Biochemist: The target is a polymerase nucleotidyl transferase domain-containing protein from Bacteroidota: MDKSEALRISKGYLQRVRNSDLEFSEAWLFGSFAKGNQHDNSDIDLAIVLNSNTNHTFETEVKLMVIRKGEETIIEPHAFTKEEFDFRVPIVGQILKYGIKIEI

The starting design is an 84-residue minibinder: QRPLSLHERAARAFGIRREDMDRKLRRVRRRLEETGYLSASQLIGIAVMFRLFRMPVRVLAEKLEISEREVRRLLRRAERRFGV

Where do they meet?

Structural biologist: The site includes a helical stretch of the target bearing Phe58, Glu59, Glu61, Val62 and Met65, and strands bearing Asp45, Glu76 and His78. All structures and binding effects here are inferred by computation rather than observed.

Biochemist: What does I44Q do, in the binder's third helix?

Structural biologist: It is predicted to impair binding severely. Ile44 rests against the target's Phe58 and Glu61, and with glutamine no reliable binding mode emerges. A polar amide is probably a poor partner for that aromatic ring.

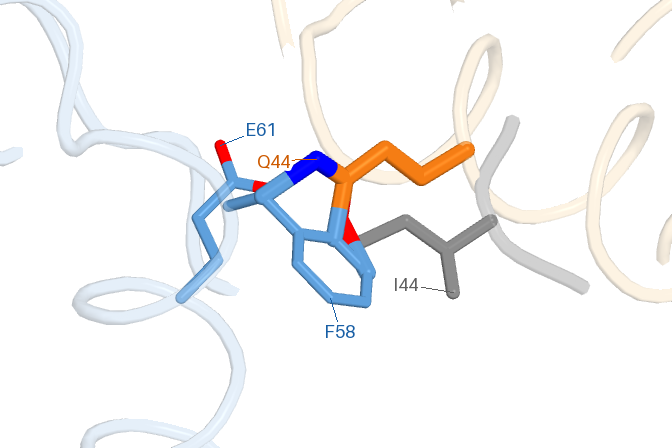
I44Q, with the old side chain in gray, the new one in orange, and target Phe58 and Glu61 in blue. In every panel, a dashed line is a polar contact in that particular model; the text goes by what most predictions agree on, which may be fewer bonds.

Biochemist: And A40G, in the same helix?

Structural biologist: Predicted binding is stronger, making this the running best. Ala40 presses on the target's Glu61, whereas glycine only grazes it. Removing the methyl group may relieve crowding.

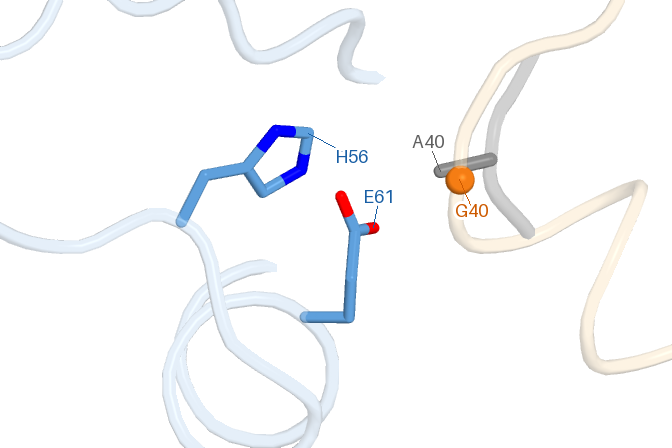
A40G beside target His56 and Glu61.

Biochemist: What about R31H, in helix 2?

Structural biologist: It is predicted to be tolerated, without gain, so it isn't kept. Arginine's salt bridge to target Asp45 gives way to contact with target His78, perhaps an even trade.

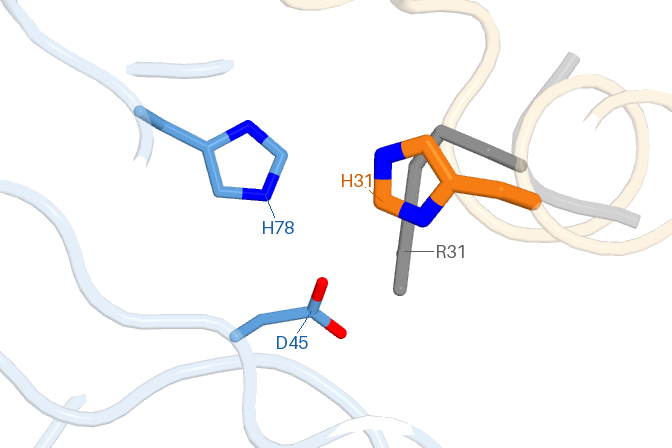
R31H with target Asp45 and His78.

Biochemist: How does R9M fare, in helix 1?

Structural biologist: It ranks lower. Arg9 lies against the target's Phe58 and pairs with its Glu59. Methionine has no charge to offer and hardly reaches the ring, which likely explains the drop.

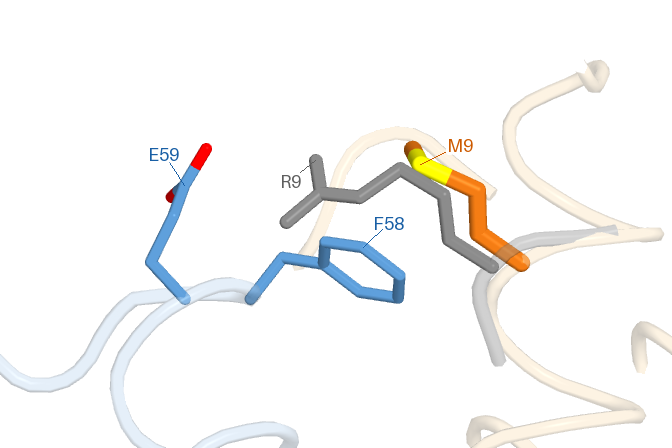
R9M near target Phe58 and Glu59.

Biochemist: And Y37I/F82N, in the loop after helix 2 and in helix 5?

Structural biologist: Predicted binding is far weaker, with no dependable placement of the binder. Tyr37 ordinarily meets target Phe80 and Ile91, while Phe82 covers target His56, Thr57, Phe58 and Glu61. Both rings go at once, so their effects can't be separated.

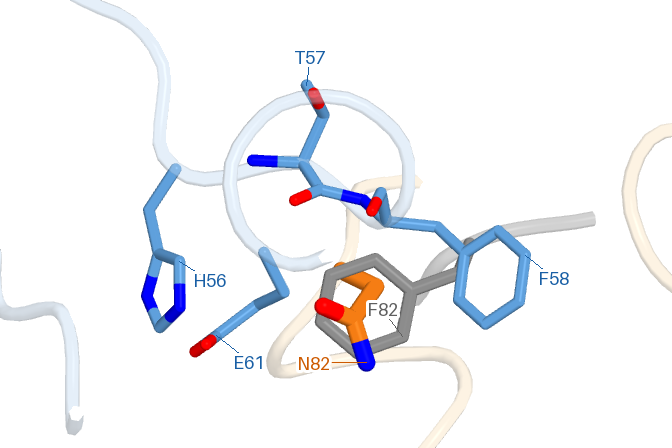
F82N with target His56, Thr57, Phe58 and Glu61.

Biochemist: What happens with F14L, in helix 1?

Structural biologist: The change is computed to be unfavorable. Phe14 spans the target's Glu61, Val62 and Met65, but the smaller leucine reaches only Met65. The binder's Arg9 also loses touch with target Phe58.

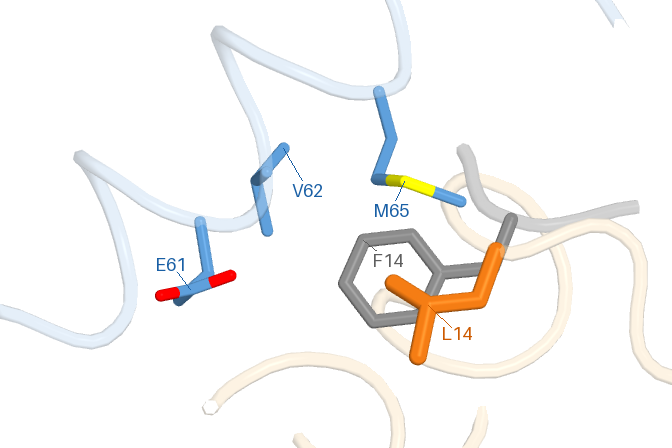
F14L beside target Glu61, Val62 and Met65.

Biochemist: And R31Q/F82Q together?

Structural biologist: That variant ranks far lower, and its bound arrangement is uncertain. It gives up both the charge facing target Asp45 and the ring against target Phe58, and either loss could contribute.

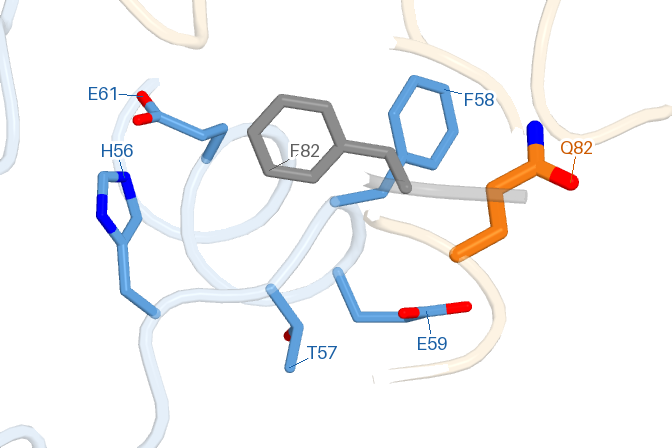
F82Q among target His56, Thr57, Phe58 and Glu61.

Biochemist: What does R31F do?

Structural biologist: It is predicted to improve binding and joins A40G in the running best. The salt bridge to target Asp45 disappears, but phenylalanine nestles against target Phe30 and His78. Histidine reaches only His78, so the larger, more hydrophobic ring seems to fit this aromatic patch better.

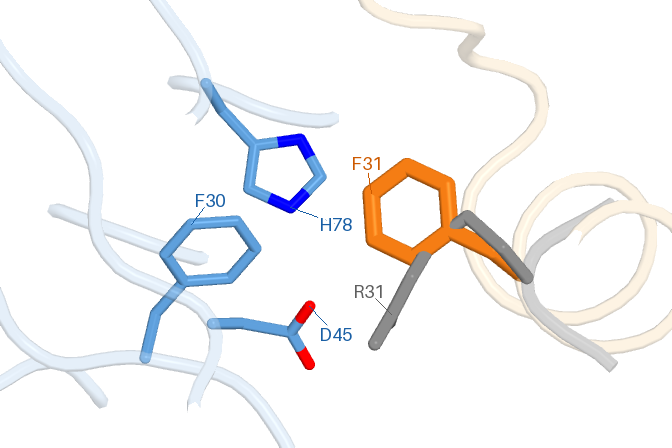
R31F with target Phe30, Asp45 and His78.

Biochemist: How about S41Y, in helix 3?

Structural biologist: It is predicted to be very damaging. Ser41 makes a backbone hydrogen bond to target Glu61, and the tyrosine variant yields no trustworthy complex. Its bulk may be hard to accommodate in this sequence.

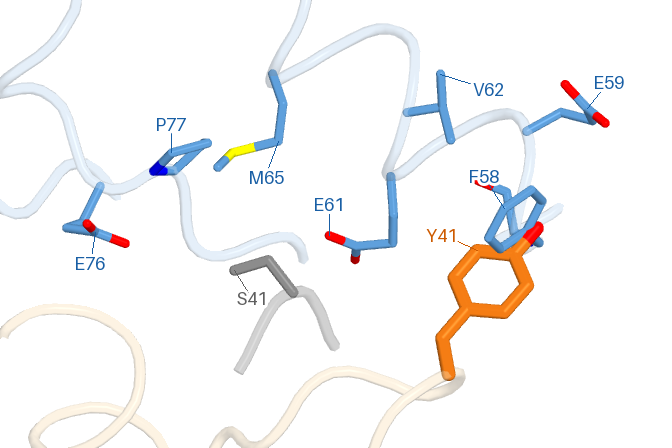
S41Y laid onto the earlier design's pose, near target Glu61, Met65 and Glu76.

Biochemist: And F14L, now with Phe31 present?

Structural biologist: Predicted binding is again weaker. Leucine keeps target Met65 but loses Glu61 and Val62. Binder Ala13 gains contact with Val62, and binder Arg27 hydrogen-bonds to the backbone of target Asn41, apparently without making up the difference.

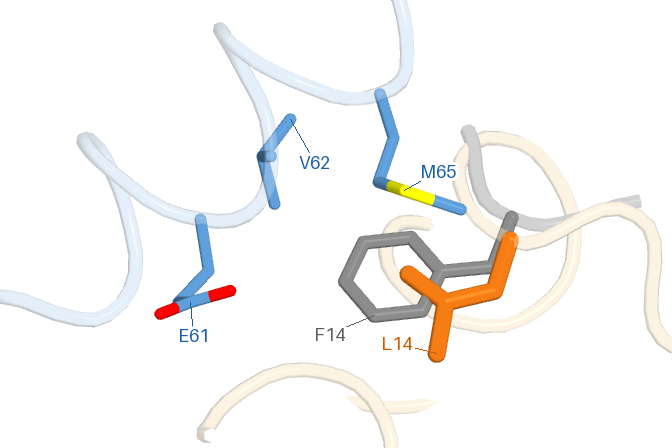
F14L with target Glu61, Val62 and Met65.

Biochemist: What about F82L?

Structural biologist: It is computed to be strongly unfavorable. Leucine retains target Phe58 but lets go of His56, Thr57 and Glu61, and binder Val84 slips off Phe58. New contacts, binder Ala13 with target Val62 and binder Arg81 with target Glu61, don't compensate. Hydrophobicity alone seems insufficient without the ring's broad face.

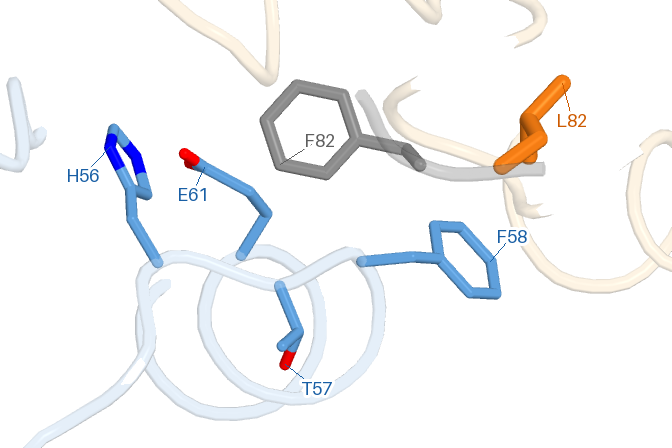
F82L beside target His56, Thr57, Phe58 and Glu61.

Biochemist: And A13L, in helix 1?

Structural biologist: It ranks much lower. Alanine just brushes the target's Val62, Met65, Val66 and Arg68, while leucine sits against both valines. Those contacts don't explain the loss, though space may be tight.

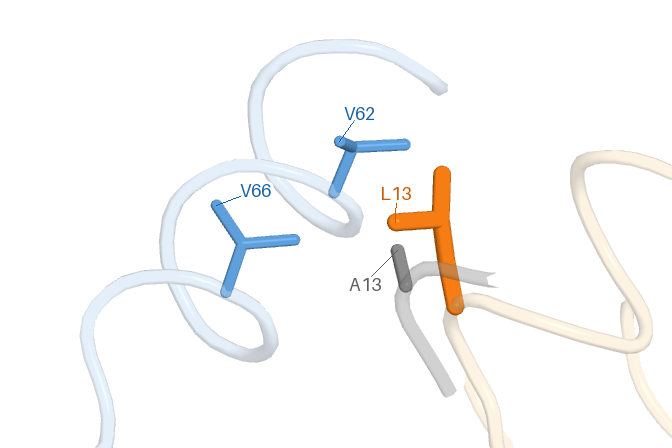
A13L near target Val62 and Val66.

Biochemist: What comes of L6K/S41Y, in helices 1 and 3?

Structural biologist: The pair is predicted to be advantageous and enters the running best. Lys6 leans on target Phe58, as leucine does. Tyr41 keeps the backbone bond to target Glu61 and adds packing against Met65 and Glu76. Binder Phe31 now reaches target Ile91, and binder Ser39 hydrogen-bonds to target His78. Since S41Y alone ranks far lower, tyrosine's effect appears to depend on position 6, but no variant shows what L6K does alone.

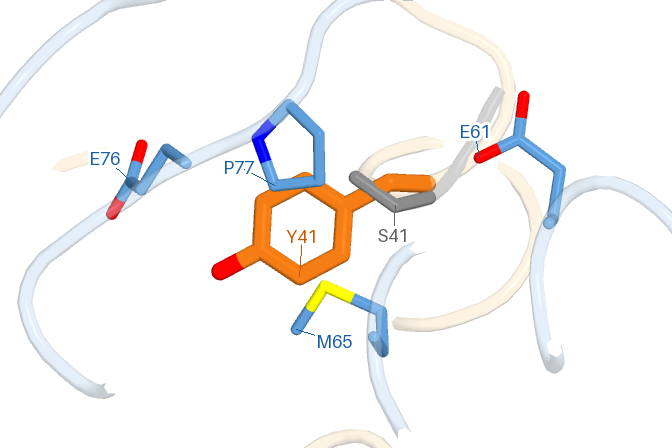
S41Y with target Glu61, Met65, Glu76 and Pro77.

Biochemist: How does Y37L fare, in the loop?

Structural biologist: Predicted binding is much weaker, and the binder finds no convincing position. Leucine presumably can't replace tyrosine's ring against target Phe80 and Ile91.

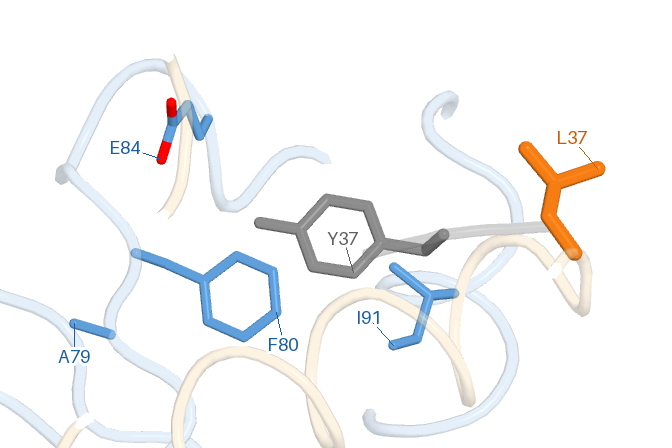
Y37L laid onto the earlier design's pose, near target Phe80 and Ile91.

Biochemist: And R9Q?

Structural biologist: It ranks about level, so Arg9 stays. Glutamine loses the salt bridge to target Glu59 but remains against Phe58. Meanwhile binder Arg27 trades its bridge to target Asp45 for a hydrogen bond to the Asn41 backbone. Taken with R9M, this suggests that covering Phe58 matters more than the charge, although the backgrounds differ.

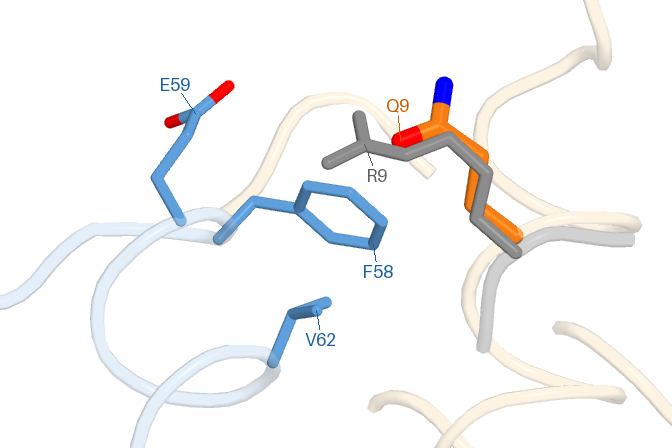
R9Q beside target Phe58, Glu59 and Val62.

Biochemist: What does K6M do?

Structural biologist: It is predicted to impair binding greatly, leaving no reliable complex. Lys6 contacts target Phe58, near the acidic Glu59. With Tyr41 present, both leucine and methionine fare poorly here, so the positive charge may help, though no salt bridge appears.

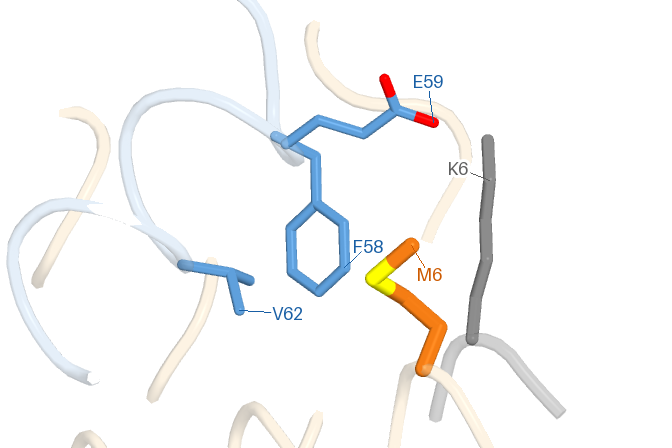
K6M with target Phe58, Glu59 and Val62.

Biochemist: And F82W?

Structural biologist: That is computed to be unfavorable. Tryptophan touches the same target residues as phenylalanine, but binder Arg9 leaves target Phe58, and binder Arg81 shifts its hydrogen bond with target His56 to that residue's backbone. The bigger ring may nudge the interface out of place.

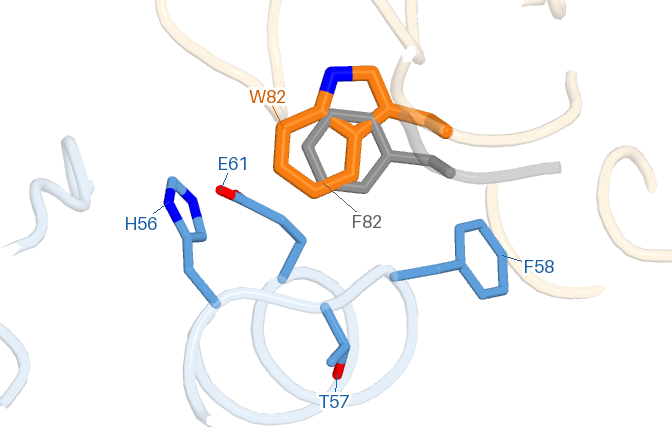
F82W among target His56, Thr57, Phe58 and Glu61.

Biochemist: Which design is best overall?

Structural biologist: The one carrying L6K/R31F/A40G/S41Y, which ranks far higher than the start and has a confidently predicted interface: QRPLSKHERAARAFGIRREDMDRKLRRVRRFLEETGYLSGYQLIGIAVMFRLFRMPVRVLAEKLEISEREVRRLLRRAERRFGV

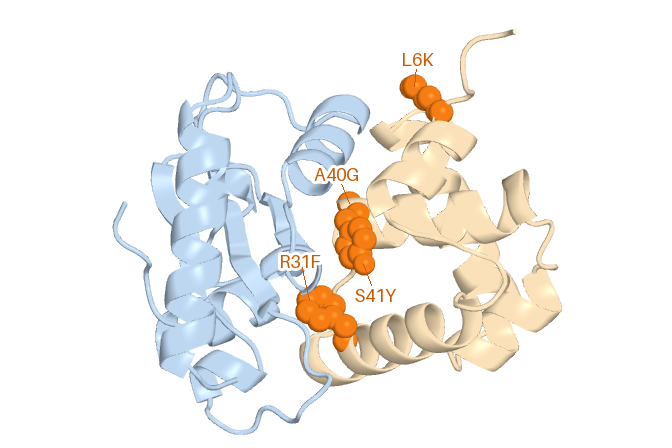
The final complex, with the target pale blue, the binder pale orange and side chains that differ from the start as orange spheres.

Biochemist: So what does this target want from a binder?

Structural biologist: The predictions favor surrounding the target's Phe58, using binder Ile44, Phe82 and a side chain at position 9 that stays against the ring, such as arginine or glutamine. They also favor aromatic residues across the site: binder Phe14 over target Val62 and Met65, binder Phe31 against target Phe30 and His78, and binder Tyr37 against target Phe80 and Ile91.

Small residues are preferred at binder positions 13 and 40, and Tyr41 is favored only alongside Lys6. The predictions argue against a polar amide at 44, leucine in place of the rings at 14, 37 or 82, and enlarging Phe82 to tryptophan.